The target was [ribosomal protein bS18]-alanine N-acetyltransferase.

Target sequence: MLGRLGISYDDGSKDPDEIFNIAGYVSVWYQGDEAHITEIAVKGTLRGRGVGELLLIGSLKAAIGHGSKVMTLEARVSNFIAHRLYQKYSFKSVGIRKAYYSDNREDAVIMTTSPIDTPDYSALFNGLQESYLARWGRMDIQEY

Starting minibinder sequence: MSEESREAARILRRIVAALRAGDWEEERRLLRELREVLGLDRGVPSERERADESRVIVVVLRR

Computed backbone of the complex, before any changes:
């Protein structure tokens, strides 16, 4: 279904040797009903071009396909752009880890989605994917 | 195919092996190598140490 929306998602069938022009990645760890984003990395020259949002979309697609009930992450309290992006995908703050980041001792906000295994979330997420496609066009996601 | 792309593919193959073996330390070490080869900027990784399963999602540019 989602391939009909112009966002290509491959669930790990493509050989790594066939992957070119990597723009970024996200690592997702699963435990119980939770999918946790452990890190996101984007090419610096591609910041502001929708790569981070596509990585978030890909991680949510993976978590939903895995059967997770929520997705979680940590973000710097000062990263207001990332907070707004996450909130768009239903993430809300549920806690603070004090002095979490070693470089500047900045606090982290812990964020969690609403339940992602529900019809309400599917409706939200489908609309957001359509908006993404309308703004940025097609990009390829490959899950491993 | 460029040398950068060839090296990234080698690292990604090893990442896939590490995550399937549940070797989270090796997965993180190889992700660092991938970031260095591709010039990726990242946030600080989560302090989580255990998972039932791990996946890596990659965004690629066309062609």
């Amino acid at each position: 279904m989602l391939g009909r929306l112009g966002i290509s998602y491959d669930d790990g069938s493509k050989d790594p040797d066939e992957i070119f022009n990597i723009a970024g990645y996200v690592s997702v760890w699963y435990q119980g009903d939770e999918a946790h984003i452990t890190e996101i990395a984007v090419k610096g020259t591609l910041r502001g071009r929708g790569v981070g949002e596509l990585l978030l979309i890909g991680s949510l697609k993976a978590a939903i396909g895995h059967g997770s009930k929520v997705m979680t992450l940590e973000a710097r309290v000062s990263n207001f752009i990332a907070h707004r992006l996450y909130q768009k995908y239903s993430f809300k703050s549920v806690g603070i880890r004090k002095a979490y980041y070693s470089d500047n001792r900045e606090d982290a906000v812990i964020m969690t989605t609403s339940p992602i295994d529900t019809p309400d979330y599917s409706a939200l997420f489908n609309g957001l994917q359509e908006s993404y496609l309308a703004r940025w066009g097609r990009m390829d996601i490959q899950e491993y | 195919m460029s040398e950068e792309s060839r090296e990234a593919a080698r690292i990604l193959r090893r990442i896939v092996a590490a995550l399937r073996a549940g070797d989270w330390e090796e997965e993180r070490r190889l992700l660092r190598e991938l970031r260095e080869v591709l010039g990726l900027d990242r946030g600080v990784p989560s302090e989580r140490e255990r998972a039932d399963e791990s996946r890596v999602i990659v965004v690629v540019l066309r062609r």

All structures and binding effects described here were computed rather than measured.

## Round 1: p.Glu53Arg

Under the p.Glu53Arg mutation, interaction with the target was predicted to be strongly disfavoured. Glu53, on the binder's second strand, had hydrogen-bonded to target His66. Arginine kept the backbone pairing and packing with target Tyr30 but merely rested against His66. Its length or positive charge may have suited the histidine poorly. The starting design was retained.

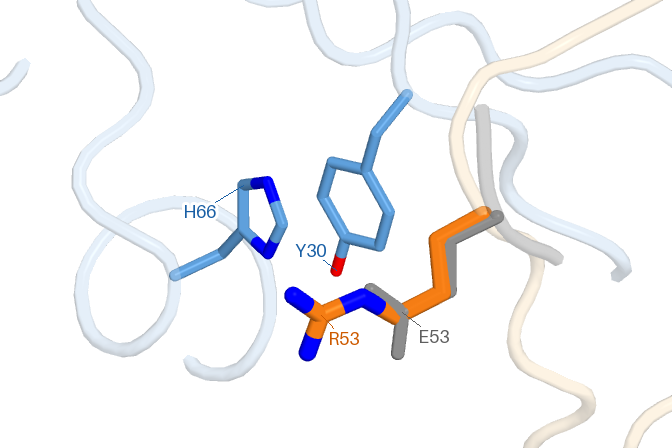
Position 53 in p.Glu53Arg beside target Tyr30 and His66, with the old side chain gray, the new one orange and target residues blue. Each close-up shows one of several predicted models, with close polar atoms joined by dashes; some don't hold up in repeat predictions, and the text doesn't count them.

## Round 2: p.Val60Ser

Relative to the starting design, p.Val60Ser gave a better predicted binder. Both residues, at the end of the second strand, formed a backbone hydrogen bond with target Asp140. A small polar side chain may have suited this spot, although the only new contact was distant, a hydrogen bond from binder Ser46 to target Glu74. The mutation was carried forward.

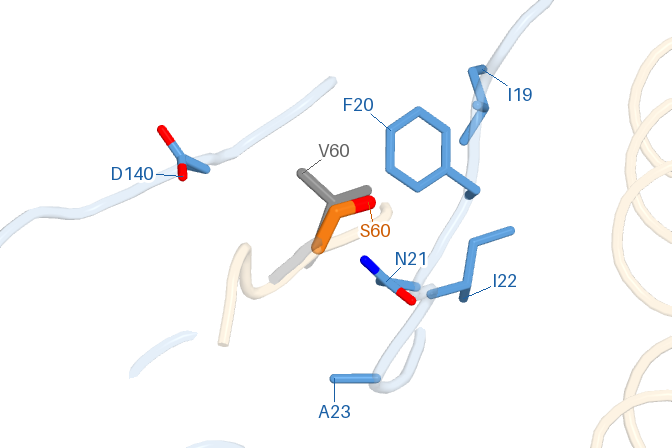
p.Val60Ser near target Phe20, Asn21 and Asp140.

## Round 3: p.Gly43Glu

In the model, p.Gly43Glu rendered the binder no more or less sticky toward the target. Gly43, on the first strand, had only grazed target Glu39 and Ile40. Glutamate paired with the Ile40 backbone and hydrogen-bonded to target Asn79, but the cost of desolvating a carboxylate may have offset these gains. It was not adopted.

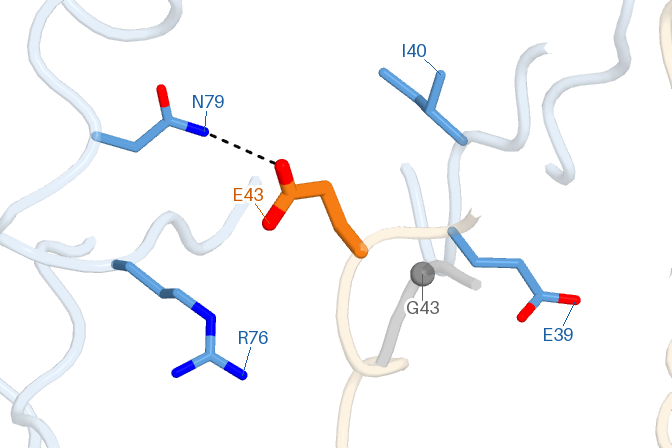
p.Gly43Glu among target Glu39, Ile40, Arg76 and Asn79.

## Round 4: p.Ala9Lys, p.Ala51Trp and p.Ser54Leu

Introduced together, p.Ala9Lys, p.Ala51Trp and p.Ser54Leu severely compromised the predicted affinity. No reliable binding geometry emerged. Previously, Ala9 on the first helix had brushed target Asp17, while Ala51 and Ser54 had lain against target Trp29, the serine also hydrogen-bonding to it. Crowding around that indole was plausible, but no single mutation could be blamed. All were discarded.

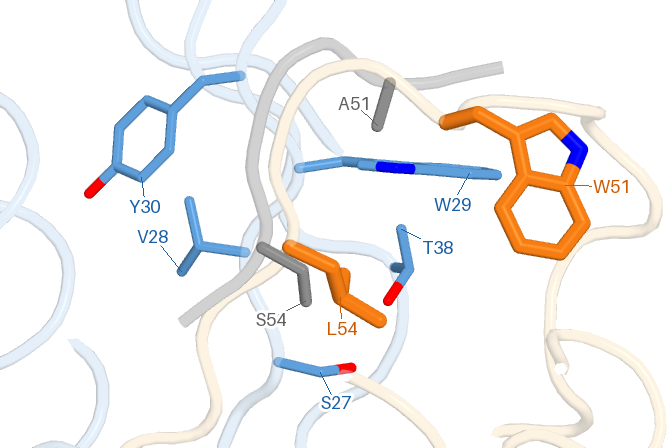
p.Ser54Leu and p.Ala51Trp around target Ser27, Trp29 and Tyr30.

## Round 5: p.Met1Pro, p.Ser5Glu and p.Ser54Ala

I would call p.Met1Pro, p.Ser5Glu and p.Ser54Ala a winning combination for predicted binding. Met1 had lately only skimmed target Asp17, whereas proline settled against target Phe20. Glu5, on the first helix, reached the backbone of target Asn21, where serine had made no lasting contact. Ala54 gave up the hydrogen bond to target Trp29 but stayed against its ring, and binder Glu27 now bonded to Trp29 instead. Binder Ser60 also bonded to the Phe20 backbone. The credit could not be divided, and all three mutations were carried forward.

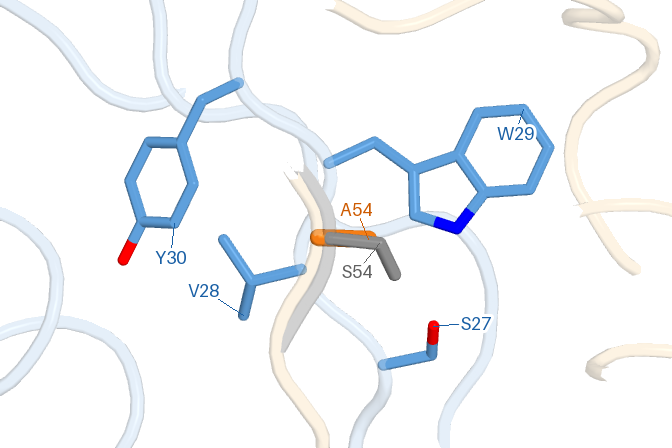
p.Ser54Ala beside target Ser27, Val28, Trp29 and Tyr30.

## Round 6: p.Leu38Trp

With p.Leu38Trp, the modelled interaction was heavily disfavoured. Leu38, at the end of the second helix, had rested on target Ile22, and tryptophan spread onto Gly24 and Tyr25 as well. On the first helix, however, Glu5 lost target Asn21 and took over Glu4's salt bridge to target Lys43, while Leu12 left target Pro16. The indole seemed to have displaced the neighbouring helix, and leucine was kept.

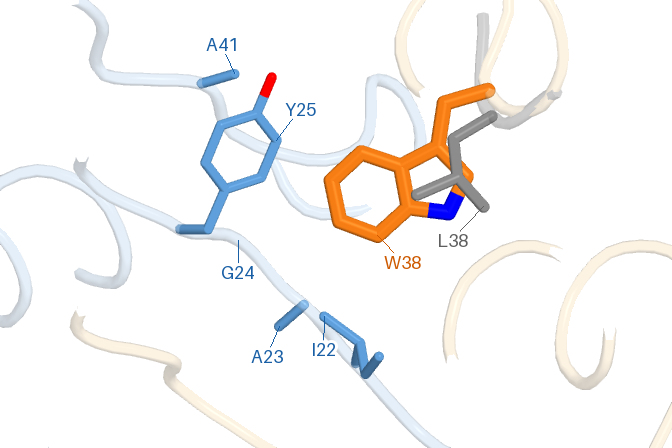
p.Leu38Trp near target Ile22, Gly24 and Tyr25, with the old binder superimposed on the new pose.

## Round 7: p.Leu31Lys

Compared with the best design so far, p.Leu31Lys made a far poorer predicted binder. Leu31, midway along the second helix, had covered target Tyr25. Lysine instead hydrogen-bonded to target Ser27 and Thr38 and lay against Glu39, while binder Arg35 lost its hydrogen bond to Tyr25. The new polar contacts apparently could not repay the loss of hydrophobic cover and the partial burial of a charge. The mutation was dropped.

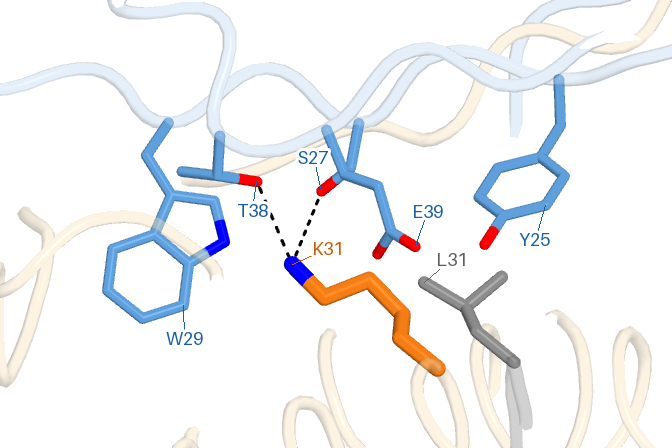
p.Leu31Lys among target Tyr25, Ser27, Thr38 and Glu39.

## Round 8: p.Leu31Phe

In the prediction, p.Leu31Phe left the binder less sticky toward the target. Phenylalanine preserved leucine's contact with target Tyr25 and extended to Ser27, but binder Glu27 lost its hydrogen bond to that serine. The penalty was smaller than with lysine, suggesting that hydrophobicity mattered here and that leucine's shape fitted better than a flat ring. Leu31 stayed.

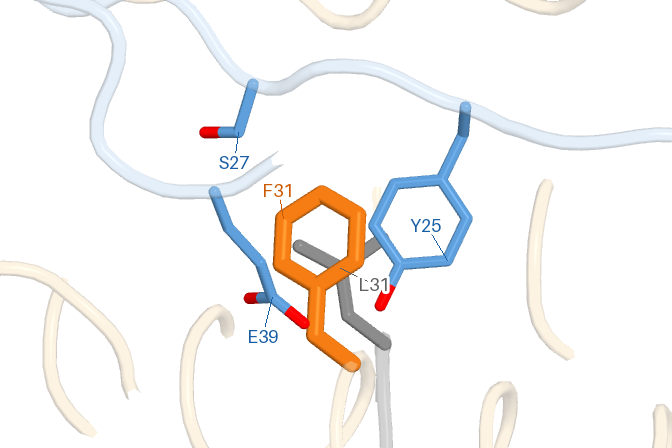
p.Leu31Phe beside target Tyr25, Ser27 and Glu39.

## Round 9: p.Leu31Phe, p.Ala51Val and p.Val58Ile

Placed in the binder together, p.Leu31Phe, p.Ala51Val and p.Val58Ile sharply reduced the computed affinity. Phe31 again touched target Tyr25 and Ser27, and Val51 kept alanine's contact with target Trp29. On the second strand, Ile58 added target Ile19 to valine's partners, Ile22 and Tyr144, while binder Pro1 slipped off target Phe20. The set fared worse than p.Leu31Phe alone, implicating extra bulk at 51, 58 or both. It was rejected.

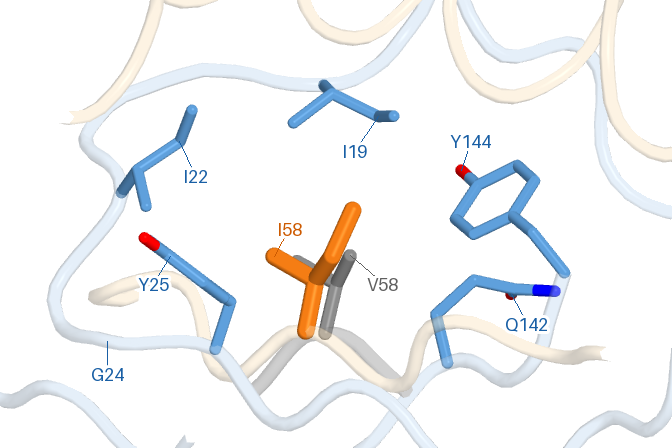
p.Val58Ile among target Ile19, Ile22, Gln142 and Tyr144.

## Round 10: p.Pro1Lys, p.Arg48Tyr and p.Ala54Leu

I would rate p.Pro1Lys, p.Arg48Tyr and p.Ala54Leu a heavy loser for predicted binding. The complex could not be modelled with confidence. Pro1 had lain on target Phe20 and Ala54 on target Trp29, while Arg48, in the loop between the strands, had touched target Trp29 and His36 and formed a salt bridge with Glu34. Tyrosine could not supply that charge. Leu54 had also appeared in round 4, but was never tested alone. None was kept.

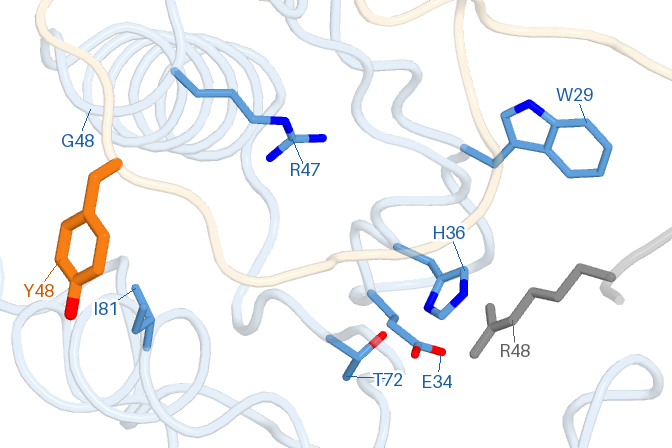
p.Arg48Tyr near target Trp29, Glu34 and His36, with the variant superimposed on the earlier design's pose.

## Round 11: p.Val44Asp, p.Glu49Asp and p.Ala54Met

Under p.Val44Asp, p.Glu49Asp and p.Ala54Met, the predicted interaction was essentially unaffected. Asp44, on the first strand, kept valine's contact with target Tyr101 and added a salt bridge to target Arg76. Loop residue 49 remained at the fringe of target Trp29, and Met54 lay against that ring as alanine had. Position 54 could evidently hold a longer, flexible side chain, although gains and losses may have cancelled. The best design so far stood.

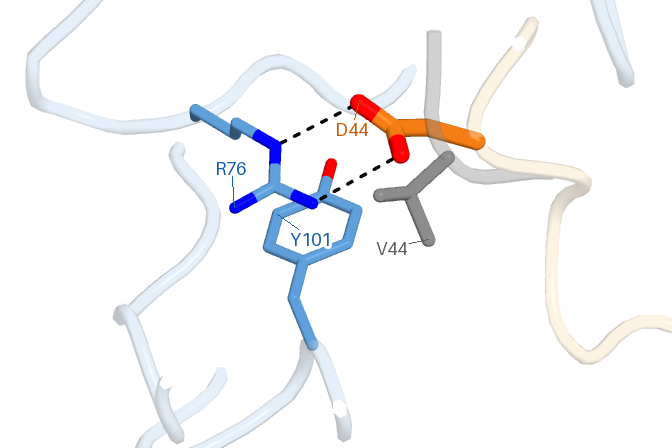
p.Val44Asp beside target Arg76 and Tyr101.

## Round 12: p.Val58Tyr

Against the best design so far, p.Val58Tyr produced a much poorer predicted binder. Valine had fitted against target Ile22 and Tyr144. Tyrosine kept Tyr144 and the backbone bond to target Gln142, but left Ile22 for Ile19, Tyr25 and the Gln142 side of the site. Binder Leu12 lost target Pro16, and binder Arg13 lost its salt bridge to target Asp15. The ring was probably too large to leave the first helix undisturbed, and valine was retained.

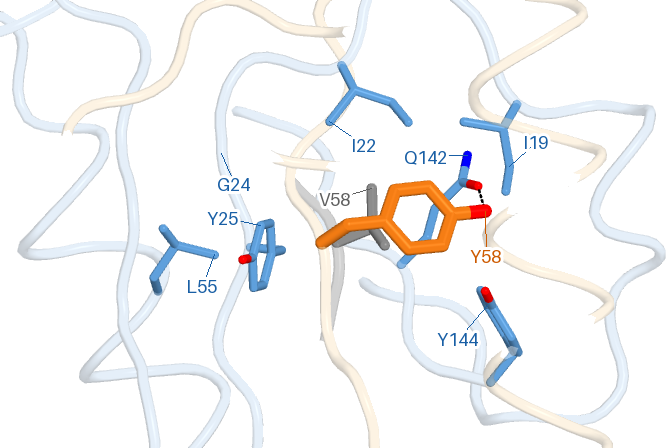
p.Val58Tyr among target Ile19, Ile22, Tyr25, Gln142 and Tyr144.

## Round 13: p.Ala51Glu

As modelled, p.Ala51Glu rendered the binder far less sticky toward the target. Glutamate kept this loop position's contact with target Trp29 and gained a hydrogen bond to target Gln31. However, binder Trp24, Glu27 and Arg28 all lost their hold on Trp29. The longer, charged side chain seemed to have unsettled the cluster around the indole, and it was not adopted.

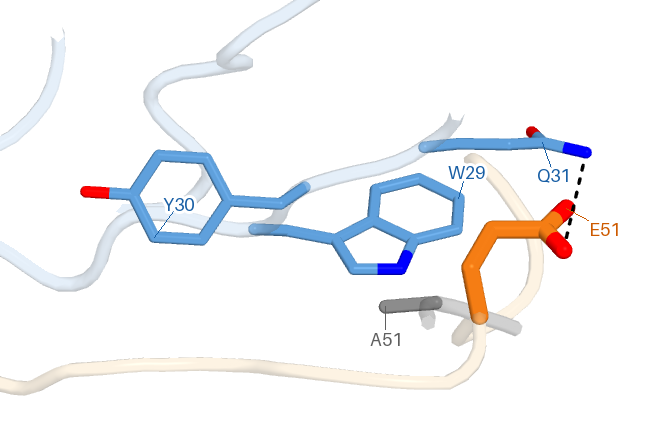
p.Ala51Glu beside target Trp29, Tyr30 and Gln31.

## Round 14: p.Leu61Gln

Introduced into the binder's tail, p.Leu61Gln conserved the expected affinity. Glutamine kept leucine's backbone bond to target Asn21 and its contact with target Leu46, but let go of Ala23 and Met139. Binder Val59 picked up Met139, which may have compensated. With no clear advantage to the change, Leu61 remained.

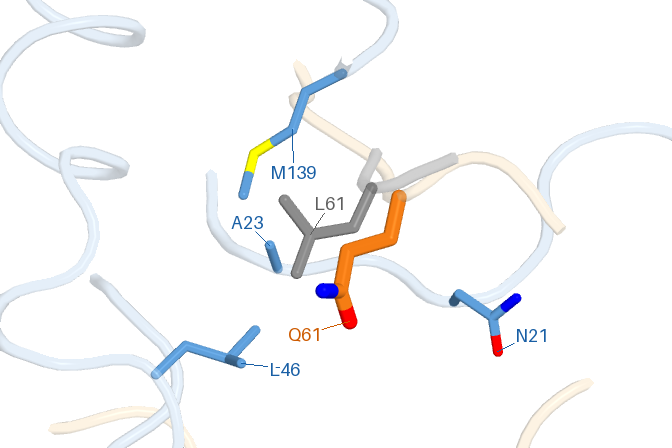
p.Leu61Gln near target Asn21, Ala23, Leu46 and Met139.

## Round 15: p.Pro45Gln

I would call p.Pro45Gln a winner for predicted binding. Pro45, within the first strand, had made only glancing contact with target Thr38, Glu39 and Tyr100. Glutamine lay against target Tyr101. Binder Val44 now paired with the backbone of target Ile40, and binder Arg42 formed a salt bridge with Glu39. Proline lacks an amide hydrogen and restricts the backbone, so its removal probably allowed more regular strand pairing. The mutation was carried forward.

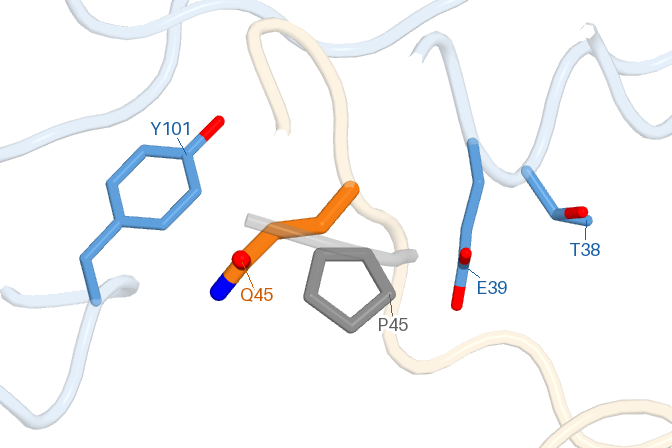
p.Pro45Gln beside target Thr38, Glu39 and Tyr101.

## Round 16: p.Arg13Lys

With p.Arg13Lys, the computed interaction was about as favourable as before. Arg13, on the first helix, had formed salt bridges with target Asp15 and Asp17, whereas lysine held only Asp17. A positive charge near this acidic patch appeared sufficient, without the broader guanidinium group. Arginine was kept.

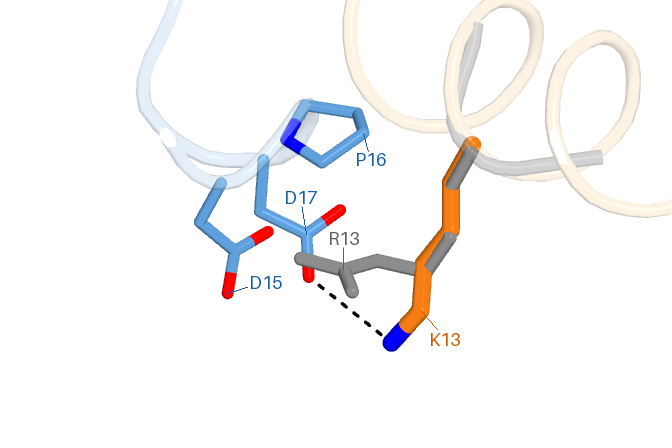
p.Arg13Lys facing target Asp15, Pro16 and Asp17.

## Round 17: p.Glu47Lys, p.Ala51Pro and p.Glu53Ser

Relative to the best design so far, p.Glu47Lys, p.Ala51Pro and p.Glu53Ser made a poorer predicted binder. Lys47, in the loop, kept glutamate's contacts with target Tyr100 and also bonded to its backbone. Pro51 stayed on target Trp29, but Ser53 lost the packing against target Tyr30 and the hydrogen bond to His66. Binder Arg48 left Trp29 and approached the like-charged target Arg97. Any of these shifts could have contributed, and the set was dropped.

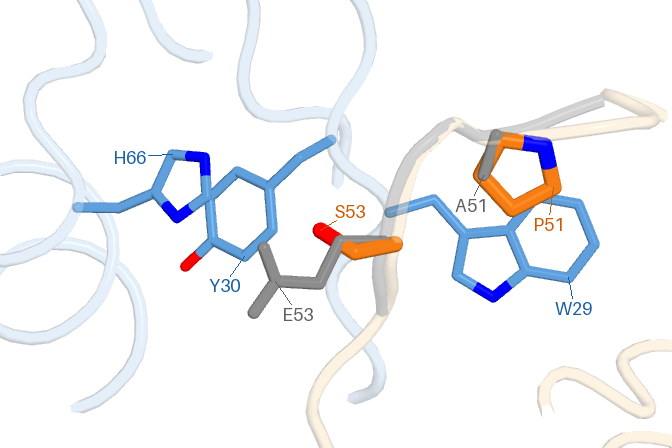
p.Glu53Ser and p.Ala51Pro near target Trp29, Tyr30 and His66.

## Round 18: p.Ala51Pro

On its own, p.Ala51Pro rendered the modelled binder much less sticky toward the target. Proline touched target Trp29 as alanine had, and binder Val56 lost contact with target Ser27. These small changes did not explain so large a penalty, though proline may have strained the loop. The accompanying mutations in round 17 had apparently softened its effect. Alanine was retained.

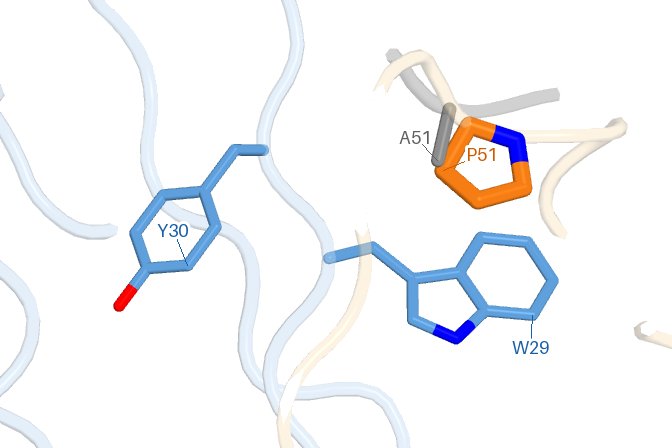
p.Ala51Pro beside target Trp29 and Tyr30.

## The resulting design

The best design overall came from round 15 and carried p.Met1Pro, p.Ser5Glu, p.Pro45Gln, p.Ser54Ala and p.Val60Ser. It was predicted to bind far better than the starting design, with a confidently modelled interface.

Final sequence: PSEEEREAARILRRIVAALRAGDWEEERRLLRELREVLGLDRGVQSERERADEARVIVVSLRR

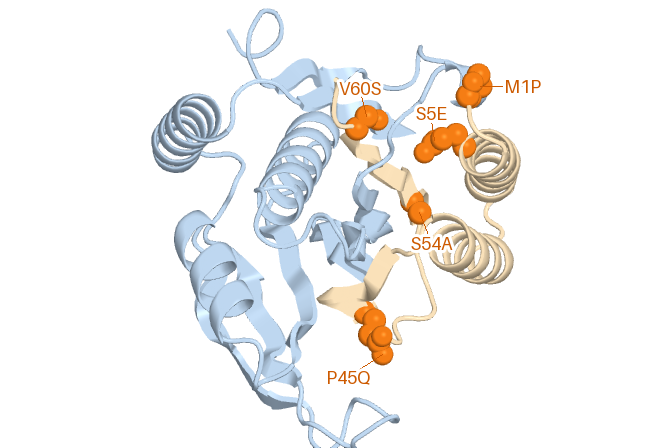
The final complex, with the target pale blue, the binder pale orange and the side chains that differ from the start shown as orange spheres.

## What the predictions favoured

The predictions favoured a binder that paired its strands with the target's backbone. The first strand ran along target Thr38 to Val42 and did better with glutamine than proline at 45. The second followed target Ala23 to Tyr30 and Asp140 to Tyr144, presenting hydrophobic Ile57 and Val59 to a target helix and preferring serine to valine at 60.

Hydrophobic positions called for moderate aliphatic side chains: Leu31 on target Tyr25, Leu38 on Ile22, and Val58 against Ile22 and Tyr144. Around target Trp29, enclosed by binder Trp24, Glu27, Arg28 and Arg48, alanine was the safest choice at 51, and alanine or methionine served at 54. Among polar positions, glutamate at 53 near target His66 and a positive charge at 13 near target Asp17 fitted well, while positions 43 and 61 tolerated polar substitutions.

The changes to avoid were aromatic rings at 31, 38 and 58, lysine at 31, glutamate or proline at 51, and arginine at 53, with leucine at 54 suspect but unproven. Added contacts did not improve predicted binding when they came at the expense of neighbouring ones.